A tyrosine on a strand of the target, with arginines and a glutamate for neighbours, offers an antibody both a ring to lean on and a hydroxyl to bond with. The target is a DUF4242 domain-containing protein from Hyphomonas sp., and the binder is an antibody Fv.

Target sequence: MTEQRFTIHQTGSTQELDAIHRALADEPAITAIVEESGRHYSVPDGDDLPEWTALRVYCQTDGDVAAFMDALRHRLAERLGWQVVNEVTFASF

Starting design: VH: EVQLVESGGGLVQPGGSLRLSCAASGLTLSGDNMRWVRQAPGKGLEWVSLIYGESLISYADSVKGRFIISRHNSKNILYLQMNSLRAEDTAVYFCARLSRRNALDVWGQGTAVTVSA VL: DIQLTQSPSFLSASVGDRVTITCRASQGVFDLLAWYQQKPGRAPKLLIYAASSLQSGVPSRFSGSGSGTVFTLTISSLQPEDFATYYCQQNFTRSATFGQGTKLEIK

A model of the two together, with the target as the first chain:
Amino acid sequence: MTEQRFTIHQTGSTQELDAIHRALADEPAITAIVEESGRHYSVPDGDDLPEWTALRVYCQTDGDVAAFMDALRHRLAERLGWQVVNEVTFASF
Amino acid sequence: EVQLVESGGGLVQPGGSLRLSCAASGLTLSGDNMRWVRQAPGKGLEWVSLIYGESLISYADSVKGRFIISRHNSKNILYLQMNSLRAEDTAVYFCARLSRRNALDVWGQGTAVTVSA
Amino acid sequence: DIQLTQSPSFLSASVGDRVTITCRASQGVFDLLAWYQQKPGRAPKLLIYAASSLQSGVPSRFSGSGSGTVFTLTISSLQPEDFATYYCQQNFTRSATFGQGTKLEIK
């Protein structure tokens, strides 16, 4: 088993990420989740730019993290529906 | 504006039981990762138990089988049922929230438990 | 379980001094390390999360650094209200362990 991490992120709304965060509690391979947020700057002020929110997900797995992420996406879709899972982006480091 | 208030501590003999309560305001316990942490007199901090979501419950090895964490969602109260108490369980018990940034950002003031013959 | 060892265990310093406390983990915890301040008779207070991020409301004289197994907490100019015990905590595993603490005494 190796220590792995990846992100699940969403721009604007956080509703789908909140549901995913709660569902991740049931995943035994996931050891920690860290929420981060920021803004994309396209003007000097940046006050009205859309926020992004990301979950940095830490896990211990005996496989490739990409395979774990794909299997996790399908398990989350079974629980929450694809209408939730399709609103977020999974990315490896 | 977020507060956690522990109660239920006291003096108990070895082998006895106590139930600690942690009343929450400004947060909804069913939506948060909640922890019990204890501190023996003159000693450091030791995590005891956690509860998050519907099914994530975990205990430190030193209390497993003797302590039971639970919550009452409509009352917004976290509990720690402590059974078969031992002298080494003597401590101040804190409830705390693990933030979405993965750190204990809200703590209660603690409730003292003394296990003594 | 992941063991955290703080050094030093006790520290005496004067107002205005720069103070550094080290936390060493028995295995890698990425940047999932927090620092807490605890004054006698009180609950701990979060200072630093994710190894280096300053918690809201914490004075900027506090800073954290490190990743993997070695982490430091620095107070750039010690103030009288900084008399306290400081704890590191790893939050990588569910059994989130604490260091043994560093007691800081002000001369």

That tyrosine is Y58. The VL loops gather around it, while the VH loops meet the strand carrying E35 and the helix running through D18, H21 and D26. Binder residues are marked VH or VL and numbered sequentially along each chain; unmarked residues are the target's. All structures and all gains or losses in binding are computed, and none has been checked by experiment. Each variant is made from and compared with the incumbent, the best design so far.

## Variant 1: VH 100

VH R100, in CDR-H3, forms salt bridges with D18 and E35, rests against H21 and E35, and pairs its backbone with that of E35. It also lies near the like-charged R22. What follows from swapping R to K at position 100?

Prediction: The modelled interface deteriorates, and the starting design remains the incumbent. Lysine keeps the contacts with E35 but loses D18 and H21. Positive charge alone seems insufficient, probably because arginine's longer, broader side chain can span helix and strand.

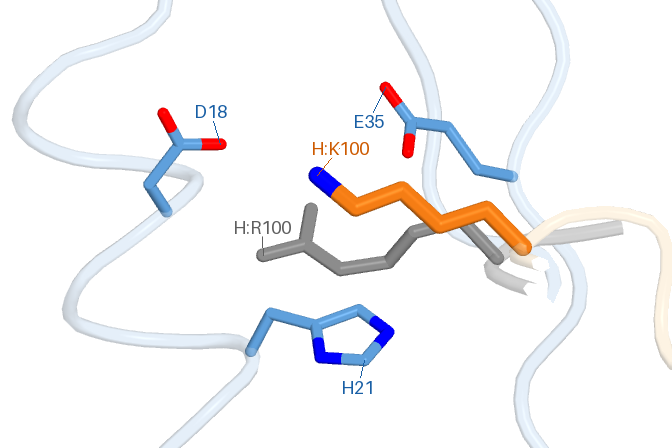
R to K at VH position 100 beside D18, H21 and E35, with the old side chain gray, the new one orange and target residues blue. Throughout, dashed lines are the polar contacts of just the one model drawn; the description keeps to bonds found in a majority of the models.

## Variant 2: VL 91 and 94

In CDR-L3, VL N91 grazes A32, and VL R94 hydrogen-bonds to the backbone of E27 and I30. How does the design fare with N to S at position 91 and R to Y at position 94?

Prediction: The pair is computed to be unfavorable and is dropped. Serine only brushes T31 and A32. Tyrosine keeps the I30 bond and lies against T31, but loses E27. Arginine may be the better donor to this loop's carbonyls, though neither swap is tested alone.

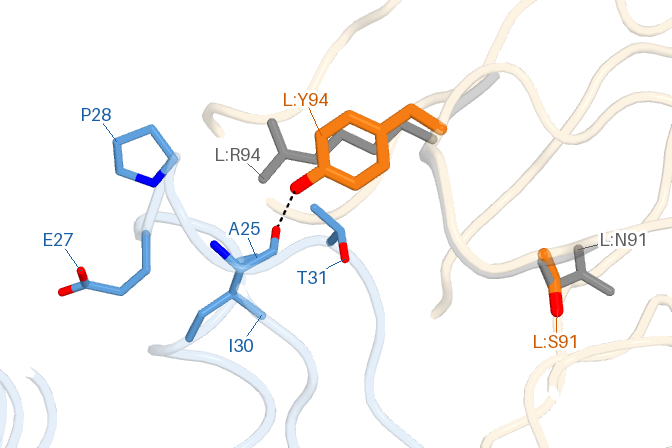
R to Y at VL position 94 and N to S at VL position 91, with A25, E27, P28, I30 and T31.

## Variant 3: VH 52 and VL 32

VH Y52 lies against H21 and A25 and hydrogen-bonds to H21, while VL L32 leans on Y58. What comes of Y to S at VH position 52 with L to H at VL position 32?

Prediction: Predicted affinity decreases sharply, and the incumbent stays. The antibody cannot be placed reliably, so its new contacts are unknown. Lost bulk at the helix or a more polar neighbour for Y58 could be responsible.

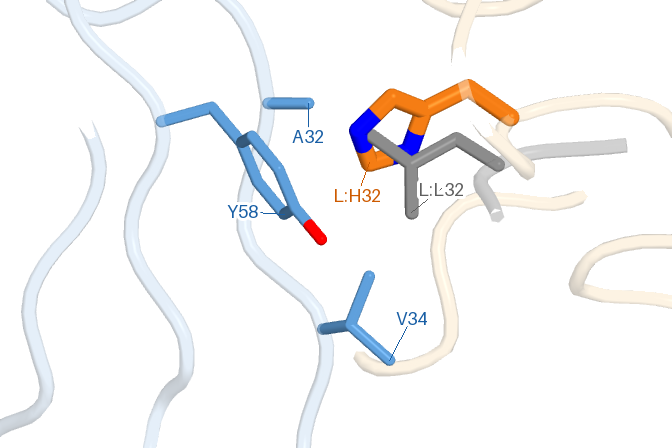
L to H at VL position 32, with A32, V34 and Y58.

## Variant 4: VH 102 and VL 31

VH N102 sits against V34. VL D31 makes a salt bridge with R56 and a hydrogen bond to Y58. What happens with N to F at VH position 102 and D to S at VL position 31?

Prediction: The modelled interface deteriorates greatly, and both swaps are discarded. No dependable arrangement of the complex emerges. Serine cannot supply a countercharge for R56, and phenylalanine may crowd the strands, but these possibilities cannot be separated.

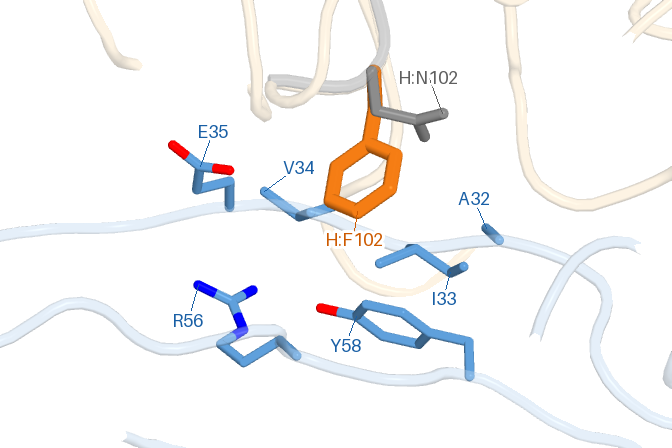
N to F at VH position 102, laid onto the incumbent's pose, with A32, I33, V34, E35, R56 and Y58.

## Variant 5: VH 100 and VL 31

VH R100 pairs with D18 and E35, and VL D31 with R56. What is the effect of R to F at VH position 100 together with D to T at VL position 31?

Prediction: This combination is computed to be strongly unfavorable, so the incumbent holds. The binding geometry is uncertain. Both new side chains are neutral, which suggests that the loss comes from giving up charge pairing in separate parts of the site.

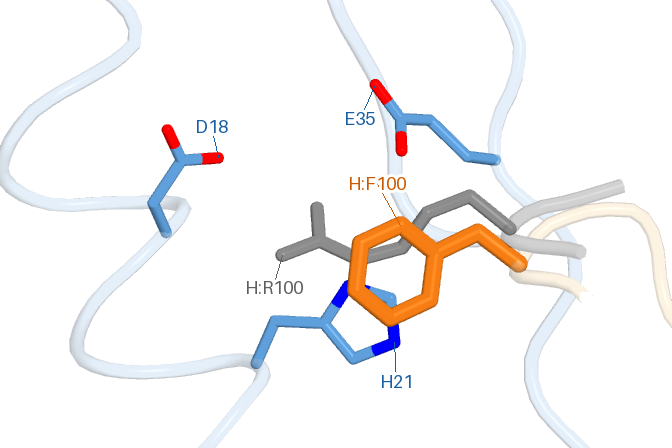
R to F at VH position 100, with D18, H21 and E35.

## Variant 6: VH 101

VH R101 makes only glancing contact with V34 and E35. How does the design respond to R to N at position 101?

Prediction: Predicted affinity decreases, and arginine is retained. Asparagine skims the same residues, so the contacts do not explain the result. Longer-range attraction to E35 or an effect on loop shape is possible.

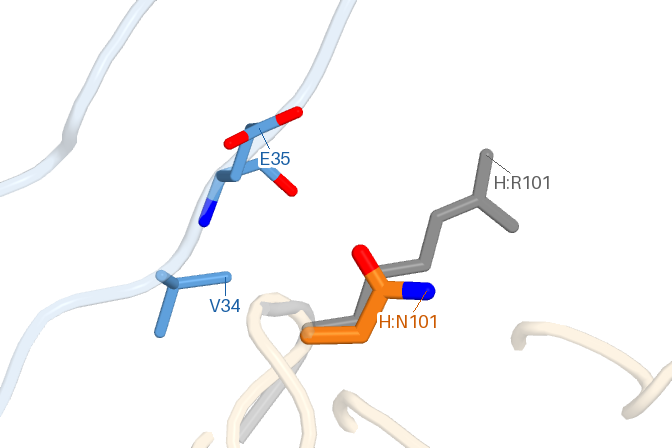
R to N at VH position 101, with V34 and E35.

## Variant 7: VL 28 and 92

VL G28 has no lasting contact with the target. VL F92 nestles against E3 and Y58, and its backbone bonds to T31. What results from G to D at position 28 and F to S at position 92?

Prediction: The swaps are computed to be unfavorable and are left behind. Aspartate finds no steady partner, and serine keeps only the backbone bond. VL R94 shifts from E27 and I30 to P28, while VH Y52 loses its packing against H21. Uncovering E3 and Y58 is a plausible cause, although replacing glycine could also disturb CDR-L1.

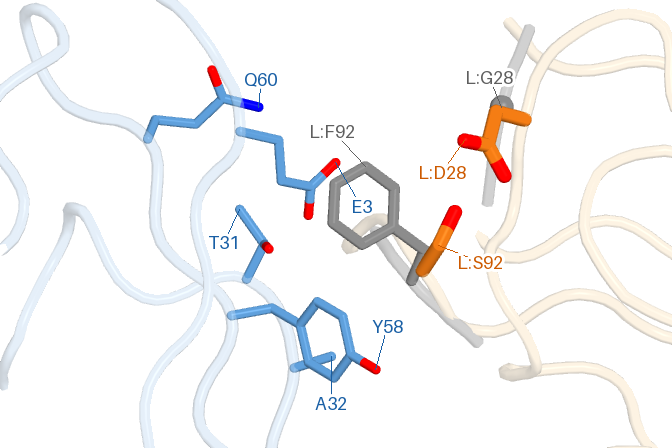
F to S at VL position 92 and G to D at VL position 28, with E3, T31, A32, Y58 and Q60.

## Variant 8: VH 52 and VL 91

VH Y52 engages H21 and A25 on the helix, and VL N91 just reaches A32. Where do Y to N at VH position 52 and N to T at VL position 91 lead?

Prediction: The modelled interface improves, and this variant becomes the incumbent. Asparagine keeps A25 but releases H21, which now hydrogen-bonds to VH R100. Threonine lightly touches T31 and A32. The backbone of VH E54 gains a bond to D26, and VL R94 gains one to the backbone of P28. VH R100 moves clear of R22, while VH N102 leaves V34. The benefit may come from the neighbouring loops settling differently, and neither swap can be credited alone.

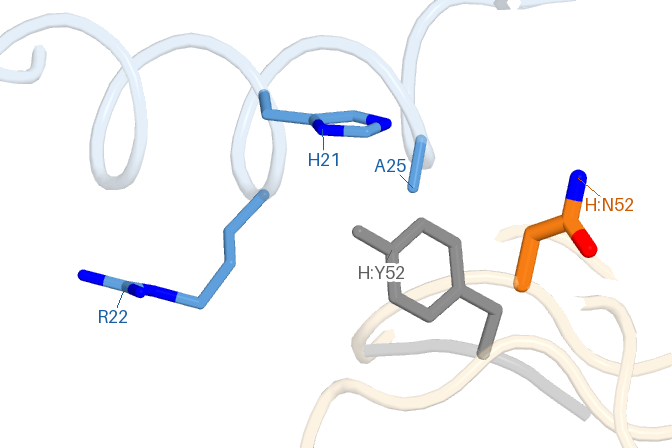
Y to N at VH position 52, with H21, R22 and A25.

## Variant 9: VH 53 and VL 31

VH G53 brushes A25 and D26, and VL D31 still pairs with R56. What should be expected from G to S at VH position 53 and D to S at VL position 31?

Prediction: Predicted affinity decreases steeply, and neither swap is kept. There is no trustworthy placement to inspect. The serine at VL 31 is shared with variant 4, which casts suspicion on the missing charge, although CDR-H2 may also need its glycine.

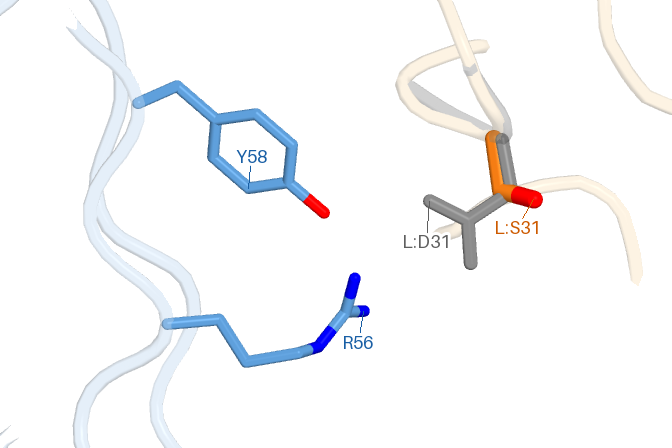
D to S at VL position 31, laid onto the incumbent's pose, with R56 and Y58.

## Variant 10: VH 52 and VL 30

VH N52 rests on A25, and VL F30 lies across E3, R5 and Y58. How do N to H at VH position 52 and F to E at VL position 30 compare with the incumbent?

Prediction: Together they are computed to be unfavorable, and the incumbent stands. Histidine keeps A25. Glutamate leaves E3, stays against Y58 and forms a salt bridge with R5. VH N102 and VL L32 pick up V34, but VH R100 is again near R22, and VL F92 loses its backbone bond to T31. The new salt bridge apparently fails to offset a cost that could come from either swap.

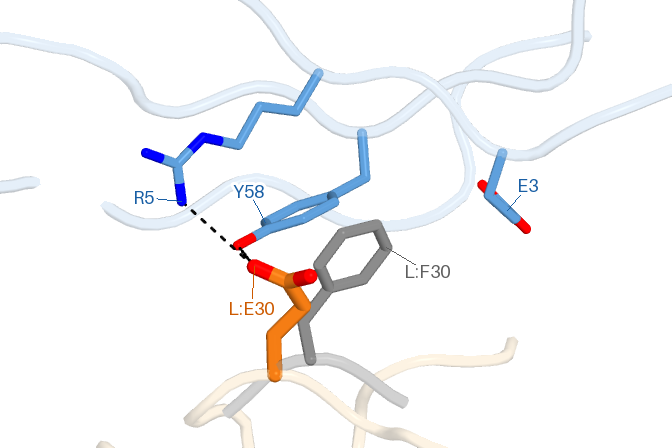
F to E at VL position 30, with E3, R5 and Y58.

## Variant 11: VL 30

The ring of VL F30 touches E3, R5 and Y58. What does F to D at position 30 do by itself?

Prediction: Predicted affinity increases, and VL D30 joins the incumbent. Aspartate forms salt bridges with R5 and R56, and both touches and hydrogen-bonds to Y58. VH N102 gains contact with I33, while VL F92 loses its bond to T31. A short carboxylate appears well placed between the arginines. Glutamate paired only with R5, but its accompanying swap prevents a clean comparison.

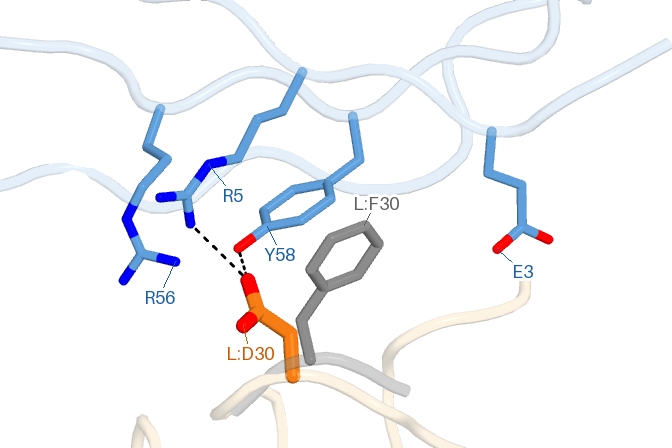
F to D at VL position 30, with E3, R5, R56 and Y58.

## Variant 12: VH 100 and VL 31

VH R100 now links D18, H21 and E35, with R22 nearby, and VL D31 holds R56. What follows from R to L at VH position 100 and D to P at VL position 31?

Prediction: The modelled interface deteriorates severely, leaving the incumbent in place. The new contacts cannot be read with confidence. As in variant 5, neither replacement can form a salt bridge, and proline may additionally distort CDR-L1.

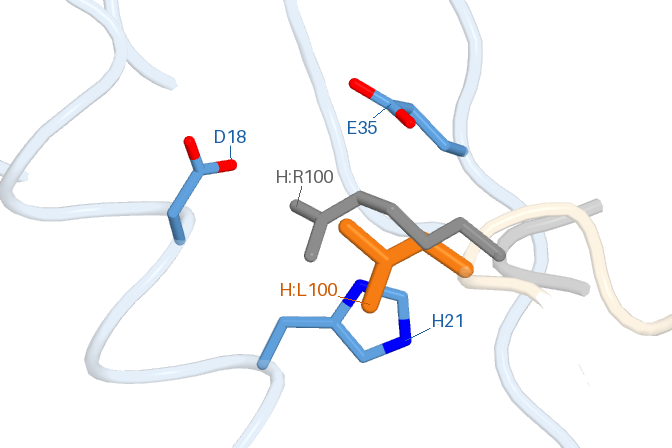
R to L at VH position 100, with D18, H21 and E35.

## Variant 13: VH 56 and 101

In the incumbent, VH L56 sits against P28, and VH R101 has a salt bridge with E35. What is the result of L to F at position 56 and R to D at position 101?

Prediction: The pair is computed to be highly unfavorable and is set aside. Phenylalanine still meets P28, but aspartate only grazes V34 and E35. VL D30 loses R56, while VL R94 gains contact with T31. Reversing the charge near E35 is the likelier cause, given variant 6, though the larger ring may contribute.

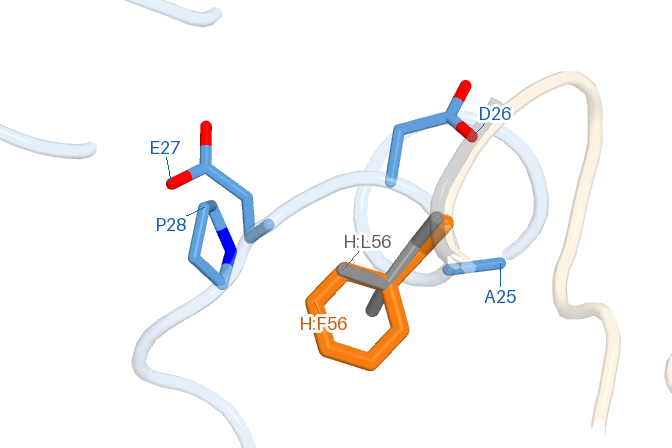
L to F at VH position 56, with A25, D26, E27 and P28.

## Variant 14: VH 33 and 54

VH N33 scarcely reaches A25, and VH E54 bonds to D26 through its backbone. What happens with N to R at position 33 and E to H at position 54?

Prediction: Predicted affinity is essentially unchanged, so the incumbent is kept. Arginine lies against A25 and bonds to the backbone of I33, while histidine preserves the backbone bond to D26. VL D30 loses its salt bridge with R56, so gains and losses may cancel.

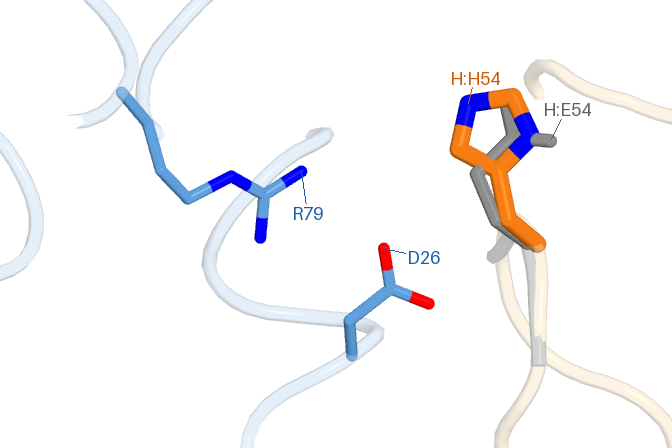
E to H at VH position 54, with D26 and R79.

## Variant 15: VL 92 and 93

VL F92 covers E3 and Y58, and VL T93 skims T31. How does the design fare with F to L at position 92 and T to K at position 93?

Prediction: The modelled interface improves, and both swaps are carried forward. Leucine keeps E3 and Y58, adds M1 and restores the backbone bond to T31. Lysine lies along E3 and forms a salt bridge with it, and VL R94 settles against T31. Retained nonpolar packing plus a new charge pair probably explains the gain, though their shares are unknown.

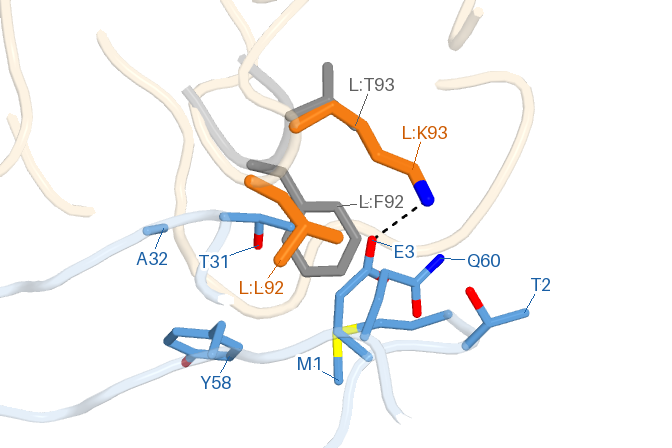
F to L at VL position 92 and T to K at VL position 93, with M1, T2, E3, T31, A32, Y58 and Q60.

## What the target wants

Variant 15 is the best design overall, with a confidently modelled interface and a large predicted improvement over the start. It carries VH N52 and VL D30, T91, L92 and K93.

Final design: VH: EVQLVESGGGLVQPGGSLRLSCAASGLTLSGDNMRWVRQAPGKGLEWVSLINGESLISYADSVKGRFIISRHNSKNILYLQMNSLRAEDTAVYFCARLSRRNALDVWGQGTAVTVSA VL: DIQLTQSPSFLSASVGDRVTITCRASQGVDDLLAWYQQKPGRAPKLLIYAASSLQSGVPSRFSGSGSGTVFTLTISSLQPEDFATYYCQQTLKRSATFGQGTKLEIK

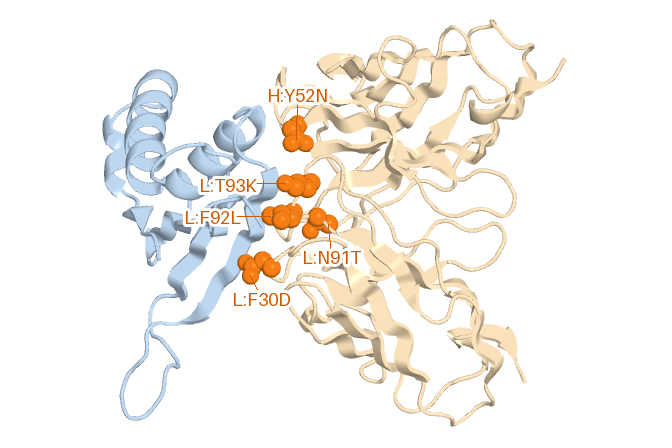
The whole final complex, with the target pale blue, the binder pale orange and side chains that differ from the start as orange spheres.

The predictions favor matched charges with suitable reach. Arginine at VH 100 joins D18, H21 and E35 in a way that lysine does not, and arginine is also preferred at VH 101, near E35. Aspartates at VL 30 and 31 answer the basic patch of R5 and R56, with VL D30 the only gain traced to a single swap. Lysine at VL 93 complements E3, and arginine at VL 94 donates hydrogen bonds to the backbone of P28 and I30.

Around these charges, the models favor nonpolar side chains against Y58, supplied by leucines at VL 32 and 92. In CDR-H2, a modest asparagine at VH 52 meets A25, VH 54 and 55 hydrogen-bond to D26, and VH L56 covers P28.

The predictions argue against replacing the CDR-H3 arginines, neutralizing VL D31, or putting polar residues at VL 32 or 92. The cautions for VL are less certain, because each rests on swaps made alongside others.